# Shaping a nanobody against CusF

The target is CusF, a copper and silver efflux protein from Gammaproteobacteria: MVKTSSLAAWGLGLWLAAGTVWAGDAGQALSEGEIRRIDADSQRITLRHGPIENLGMAPMTMRFTLVDGASLEGLAVGDLVRFRAEQRDGAYVVSELQRAD

The starting nanobody is: QVQLQESGGGLVQAGGSLRLSCAASGRTSSIKLSGWFRQAPGKEREFVAAVDWSDGRTYNADSVKGRFTISRDNAKNTVSLQMNSLKPEDTAVYYCAAATGGDDLYYVFDYWGQGTQVTVSS

Here is the predicted structure of the unmutated complex.
Amino acid sequence: MVKTSSLAAWGLGLWLAAGTVWAGDAGQALSEGEIRRIDADSQRITLRHGPIENLGMAPMTMRFTLVDGASLEGLAVGDLVRFRAEQRDGAYVVSELQRAD
Amino acid sequence: QVQLQESGGGLVQAGGSLRLSCAASGRTSSIKLSGWFRQAPGKEREFVAAVDWSDGRTYNADSVKGRFTISRDNAKNTVSLQMNSLKPEDTAVYYCAAATGGDDLYYVFDYWGQGTQVTVSS
């Protein structure tokens, strides 16, 4: 009348292998926002964004300059995006930009 | 309409302190977020600090974290910025701003003060 046999051993092995910790999660999270305007000639975008933790910035609407090969390809006004913002030489820039869905 | 008036700017030596104040008048019950921005010569305007009126949450730019403290006096409709350990690179015109527009998660700063000069000498 014992129902506890080898199943527990197999379950433990699978869960341990799936439980790896991602070392890059801290400080790697992208910020989130909505594209309000695209200025393709100047490679700038206006984002209505949530908090930007690495800049200590409140949720607001701001203009950013694209750098480091960040691309507007496939993006339009109204799109939800994930992005990385930085401050370089007194200017706000976006170095990573991708559609959220 | 909301009107904002800054005070407290001036000349101070590096390492010193200064307190800016921003008095809000008009339809102040519509204010959702108050903040401070600054603009140095030849640079874009940059975010300094903000306080959310609904929950009191504060935000501080990394460049001023630990040195500047934003606070709010609900009874007087004023927002203050305590600036400690001032550096020459803090020299700028400081603007008070208020957000009354936008939705619950995203704010639009639509009212601005005239600005007050802060000069930090070495």
């Amino acid at each position: 009348m014992v129902k506890t046999s080898s199943l527990a051993a197999w379950g433990l092995g699978l869960w341990l292998a799936a439980g790896t910790v991602w070392a890059g999660d801290a400080g790697q999270a992208l910020s989130e926002g909505e594209i309000r305007r695209i200025d393709a000639d100047s490679q700038r975008i206006t984002l209505r964004h949530g908090p930007i933790e690495n800049l200590g910035m409140a949720p607001m609407t701001m203009r950013f300059t694209l750098v480091d090969g960040a691309s507007l390809e496939g993006l339009a006004v109204g799109d939800l995006v994930r992005f990385r913002a930085e401050q370089r030489d007194g200017a706000y820039v976006v170095s990573e930009l991708q559609r959220a869905d | 309409q909301v009107q904002l008036q800054e005070s407290g700017g001036g000349l101070v030596q590096a390492g010193g302190s200064l307190r800016l104040s921003c008095a809000a008048s008009g339809r102040t019950s519509s204010i959702k977020l108050s903040g401070w921005f600054r603009q140095a010569p030849g640079k874009e305007r940059e975010f300094v600090a903000a306080v959310d009126w609904s929950d009191g949450r504060t935000y501080n730019a990394d460049s001023v974290k630990g040195r500047f403290t934003i606070s709010r006096d609900n009874a007087k409709n004023t927002v203050s910025l305590q600036m400690n350990s001032l550096k020459p690179e803090d020299t700028a015109v400081y603007y008070c701003a208020a957000a009354t527009g936008g939705d619950d998660l995203y704010y639009v700063f639509d009212y601005w003060g005239q600005g007050t000069q802060v000069t930090v000498s070495s």

The site centers on the target's M57–A58–P59 loop and the following strand residues M60 and T61. Nanobody residues F37, F47 and F109 gather around target M60, Y59 lies against the loop, and CDR3 reaches target R48 and H49.

All structures and binding outcomes here are computed predictions, not measurements. Numbering runs sequentially along each chain, and residues are the nanobody's unless assigned to the target. Each variant is compared with the reference, the best design so far.

## CDR3 and CDR2 along the target's loop and strand

In CDR3, Y107 makes a backbone-to-backbone hydrogen bond with target T61, which V108 grazes. What does Y107E/V108P do?

Prediction: Binding is greatly reduced, and no reliable pose emerges. Proline restricts the backbone and may spoil its pairing with the target strand, although the glutamate could also be responsible.

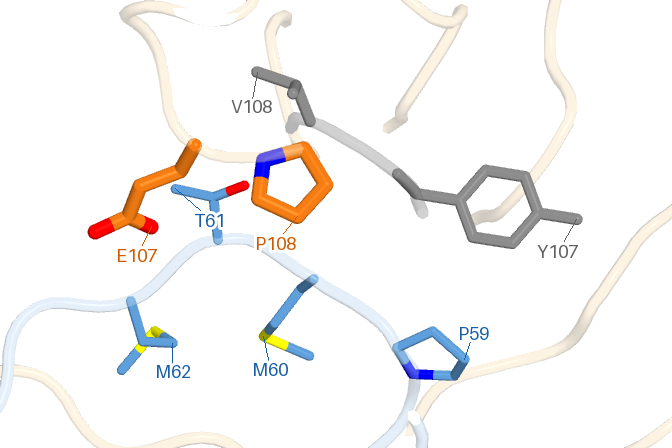
Y107E/V108P laid onto the reference pose, with old side chains gray, new ones orange, and target P59, M60, T61 and M62 blue. In every panel, a dashed line is a polar contact in that particular model; the text follows the consensus of the predictions, so the two can differ.

Y59, in CDR2, rests against target A58 and P59. How does Y59I fare?

Prediction: Modeled binding is sharply reduced, with no dependable placement. A branched aliphatic side chain probably cannot cover this loop as tyrosine's flat ring does.

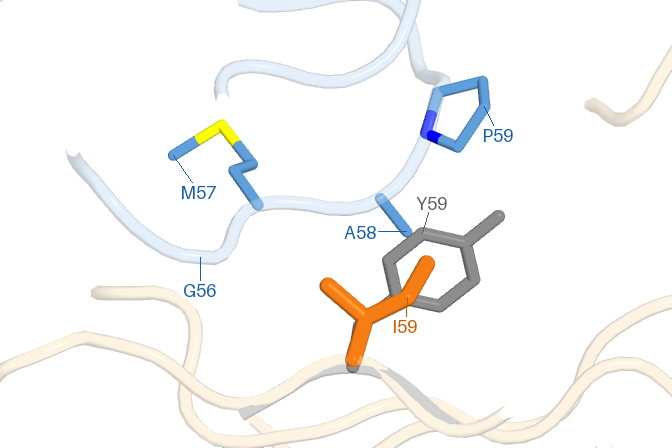
Y59I overlaid on the reference pose, beside target G56 through P59.

In CDR3, L105 brushes target P59, while Y106 lies against target R48, H49 and G50. What follows from L105V/Y106N?

Prediction: Binding is improved, and this variant becomes the reference. N106 contacts target R48 and M60 and hydrogen-bonds to target T61 and the backbone of target H49 and M60. V105 makes only glancing contact. Y107 gains packing and a backbone bond with target P59, while R57 loses its salt bridge to target E53. Asparagine's compact amide plausibly suits the exposed backbone here, but neither mutation is tested alone.

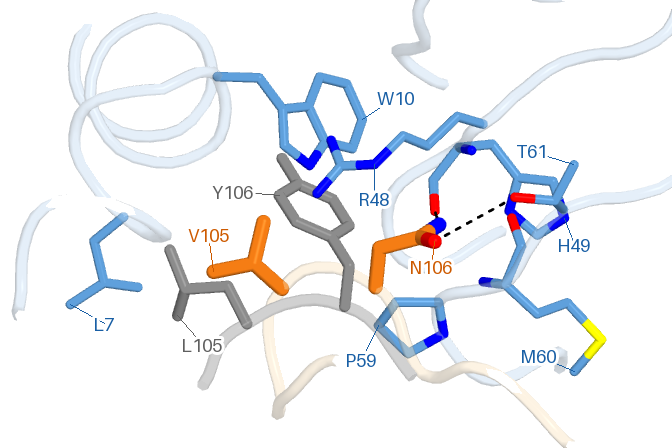
L105V/Y106N near target R48, H49, M60 and T61, with the old binder laid onto the new pose.

N106 now bonds to target H49, M60 and T61, and Y107 holds target P59. What happens with N106D/Y107D?

Prediction: A large reduction in binding is expected. The pose shifts: D106 forms a salt bridge with target R37, D107 has no lasting contact, and D62 lets go of target L55. The added negative charge may pull CDR3 toward a different patch.

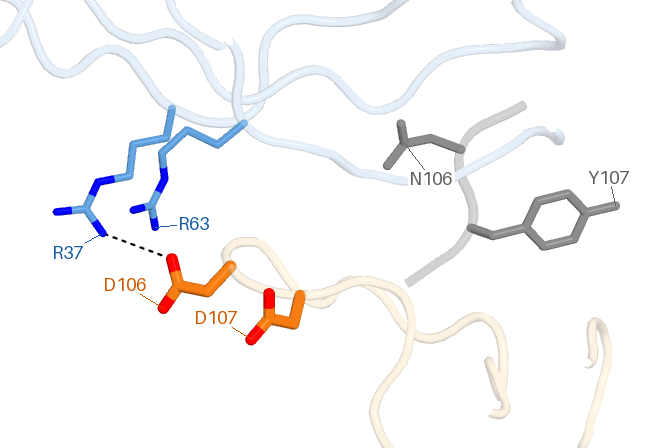
N106D/Y107D with target R37 and R63, the old binder laid onto the new pose.

## Contacts around target P59 and M60

F109, in CDR3, presses on target M60. What is the effect of F109S?

Prediction: Computed binding is strongly reduced, leaving no credible pose. Small, polar serine likely opens a gap in the hydrophobic cluster around the methionine.

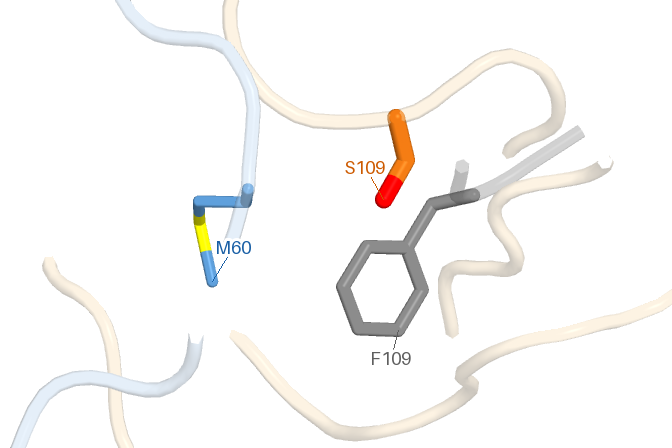
F109S beside target M60.

Y59 covers target A58 and P59, and Y107 also meets that proline. How does Y59R/Y107F compare?

Prediction: Binding is far weaker in the model, which cannot place the nanobody reliably. Putting a flexible, charged arginine against a nonpolar loop is the more drastic change, but its effect cannot be separated from removing the Y107 hydroxyl.

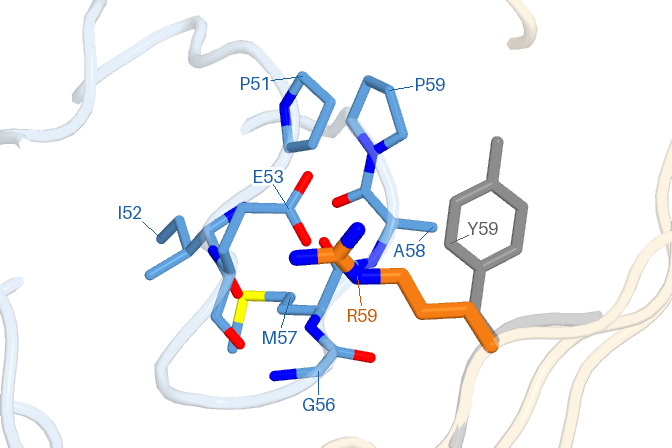
Y59R on the reference pose, near target P51, E53, A58 and P59.

What does F109L make of the phenylalanine's contact with target M60?

Prediction: Binding is reduced, though less than with serine. L109 still touches target M60, and E44 gains a salt bridge to target R44. However, D62 loses target L55, and N106 loses its bond to the target M60 backbone. Leucine seems to supply the hydrophobicity without the broad aromatic face that suits methionine.

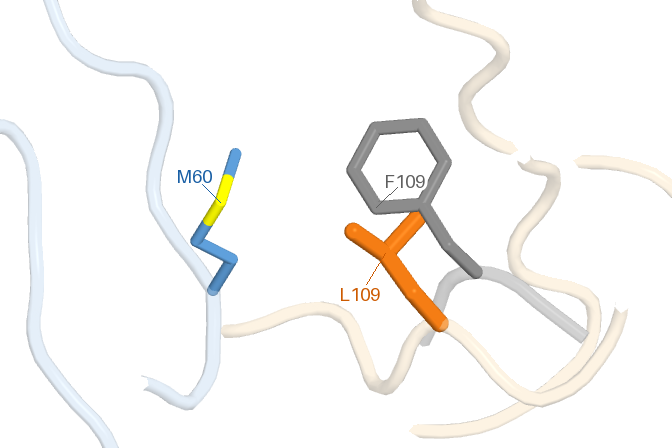
F109L beside target M60.

Y59H changes the ring lying on target A58 and P59. What results?

Prediction: Expected binding is greatly reduced, and the pose is uncertain. A ring alone appears insufficient, perhaps because histidine is smaller and more polar than tyrosine.

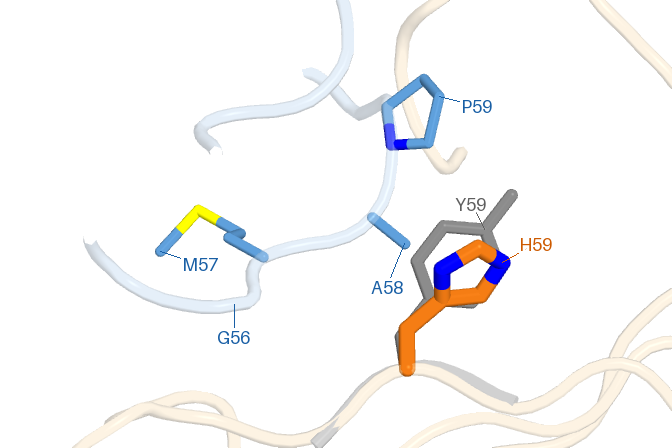
Y59H superimposed on the reference pose, by target G56 through P59.

Y59 sits on the target loop, while V105 skims target H49, G50 and P59. What does Y59R/V105E do?

Prediction: The pair reduces modeled binding severely and yields no trustworthy pose. Losing the tyrosine may be enough to explain this, so little can be concluded about glutamate at 105.

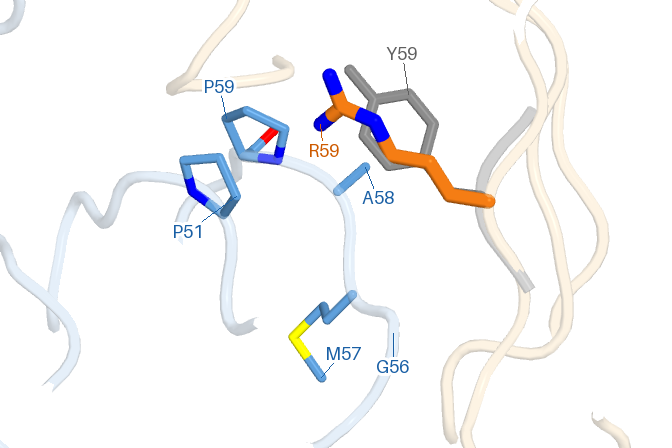
Y59R placed on the reference pose, with target P51 and G56 through P59.

Y59 contacts target A58 and P59, and N106 bonds to target H49, M60 and T61. How does Y59T/N106P fare?

Prediction: Binding is much reduced, with no settled complex. Threonine offers less packing surface and proline cannot donate hydrogen bonds, so either could be the cause.

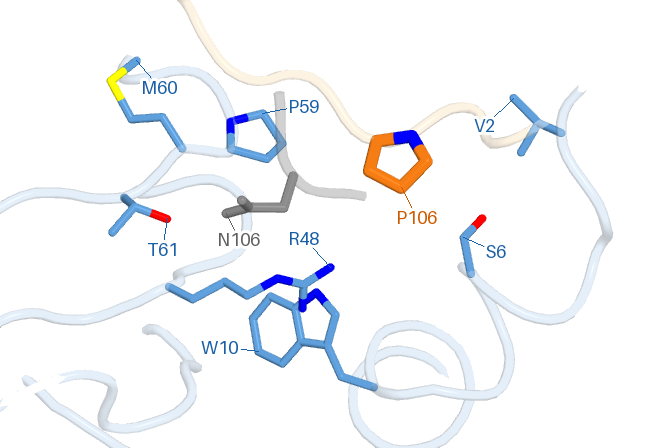
N106P on the reference pose, near target R48, P59, M60 and T61.

Y59R/F109Y alters the residues facing target A58 and P59 and target M60, respectively. What is the outcome?

Prediction: Computed binding is heavily reduced, and no convincing pose is found. A hydroxyl might fit poorly beside the methionine, but Y59R accompanies similar losses without it, leaving F109Y unresolved.

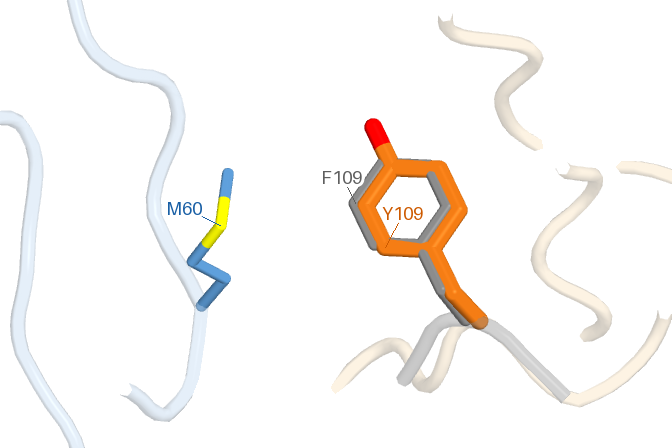
F109Y overlaid on the reference pose, next to target M60.

## The CDRs around target A58 and P59

A99, in CDR3, has no persistent contact with the target. What does A99R do?

Prediction: Binding is greatly improved, and A99R joins L105V/Y106N in the reference. R99 hydrogen-bonds to the backbone of target P59, probably because arginine can reach a carbonyl that alanine cannot. Nearby contacts rearrange: E46 meets target Y92, and the backbones of V105 and N106 bond to target R48 and T61, respectively. N106 gives up its packing on target R48 and its contacts with target M60.

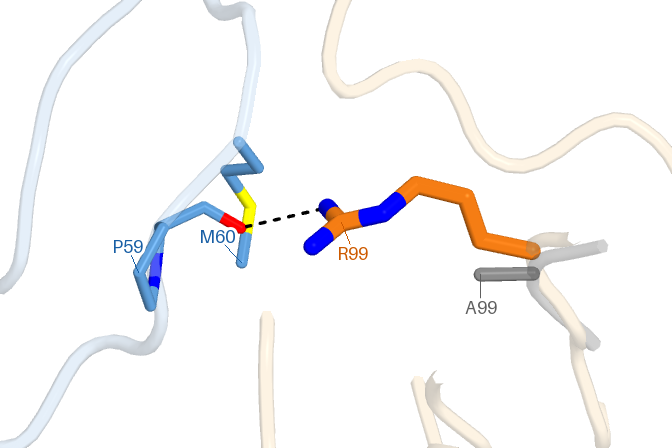
A99R beside target P59 and M60.

Y59 now spans target M57, A58 and P59, while N106 bonds through its backbone to target T61. What about Y59L/N106F?

Prediction: Modeled binding is sharply reduced, without a reliable pose. Leucine may cover the loop poorly, and phenylalanine may crowd the rearranged CDR3, but their separate effects are unknown.

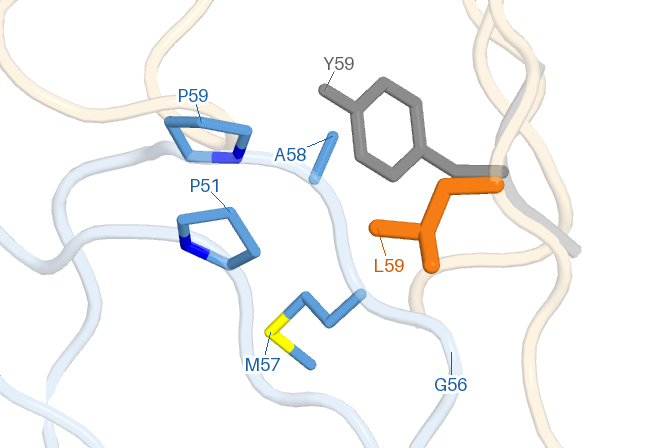
Y59L laid onto the reference pose, near target P51, M57, A58 and P59.

Y107 now nestles against target R48, H49, P59 and M60 and pairs its backbone with that of target T61. How does Y107D compare?

Prediction: This mutation greatly reduces expected binding and leaves the placement uncertain. Aspartate could in principle keep the backbone bond, so lost ring packing or the added charge is the likelier cause.

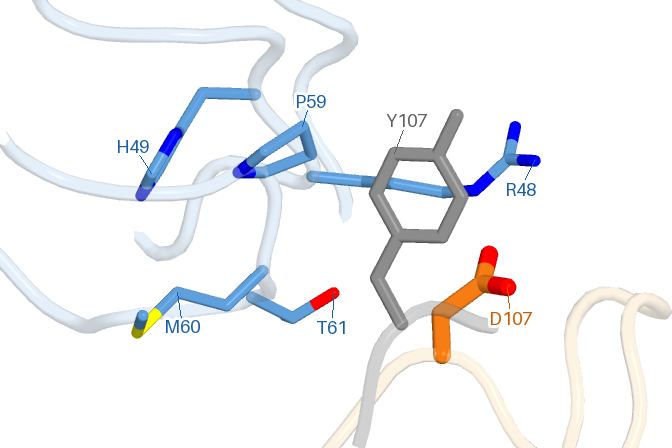
Y107D among target R48, H49, P59, M60 and T61.

R99 bonds to the backbone of target P59, and Y107 lies against that proline and its neighbors. What follows from R99K/Y107S?

Prediction: Binding is strongly reduced, and the model finds no dependable arrangement. Removing the Y107 ring could suffice, so whether the shorter lysine can replace arginine remains open.

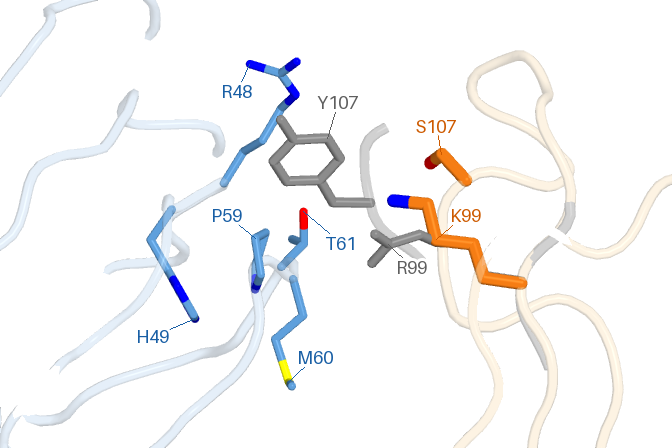
R99K/Y107S on the reference pose, with target R48, H49 and P59 through T61.

L33, in CDR1, only grazes target A58 and P59. What is the effect of L33M?

Prediction: Computed binding is improved, and the mutation is kept. M33 settles against target A58, plausibly because its longer, flexible side chain closes a small nonpolar gap.

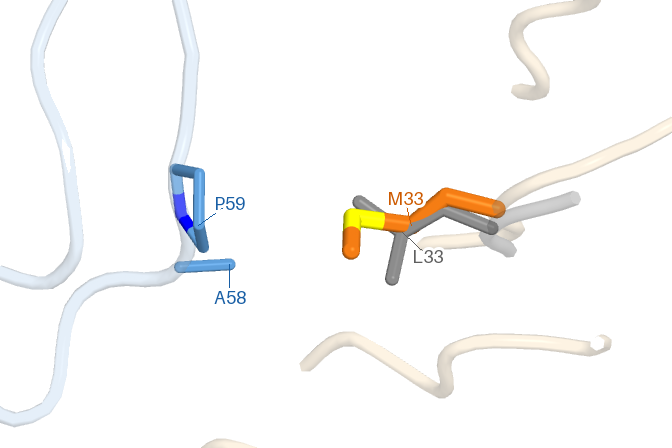
L33M beside target A58 and P59.

## The whole interface

The best design carries L33M/A99R/L105V/Y106N and has a confidently modeled interface, with predicted binding greatly improved over the start: QVQLQESGGGLVQAGGSLRLSCAASGRTSSIKMSGWFRQAPGKEREFVAAVDWSDGRTYNADSVKGRFTISRDNAKNTVSLQMNSLKPEDTAVYYCAARTGGDDVNYVFDYWGQGTQVTVSS

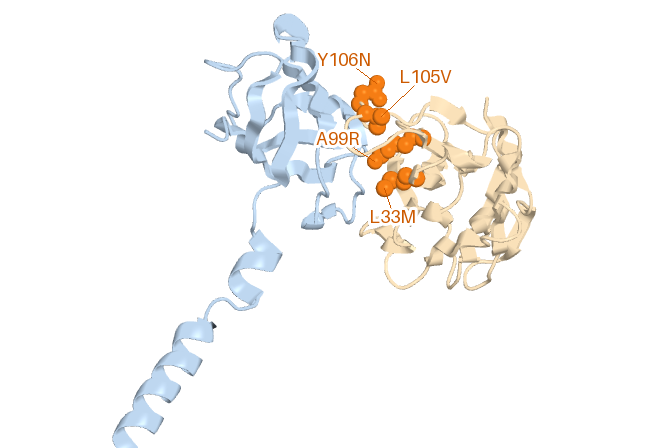
The final complex, with the target pale blue, the nanobody pale orange, and the L33M/A99R/L105V/Y106N side chains as orange spheres.

The predictions favor aromatic cover for the target's M57–M60 stretch: tyrosine at 59 over the loop, tyrosine at 107 against target R48, H49, P59 and M60, and phenylalanine at 109 on target M60. Framework F37 and F47 complete this cluster, while N60 and D62 pair with the target backbone, although none of these framework positions is varied.

Around that core, the models favor a long hydrogen-bond donor, arginine, at 99 and a flexible hydrophobe, methionine, at 33. The compact V105/N106 pair is favored together and ultimately bonds through its backbone.

The changes to avoid, on these predictions, are replacing Y59, shrinking F109 and putting aspartate at 107. Prolines and other acidic mutations across 105–108 also accompany large predicted losses, but only in combinations that leave their own effects uncertain.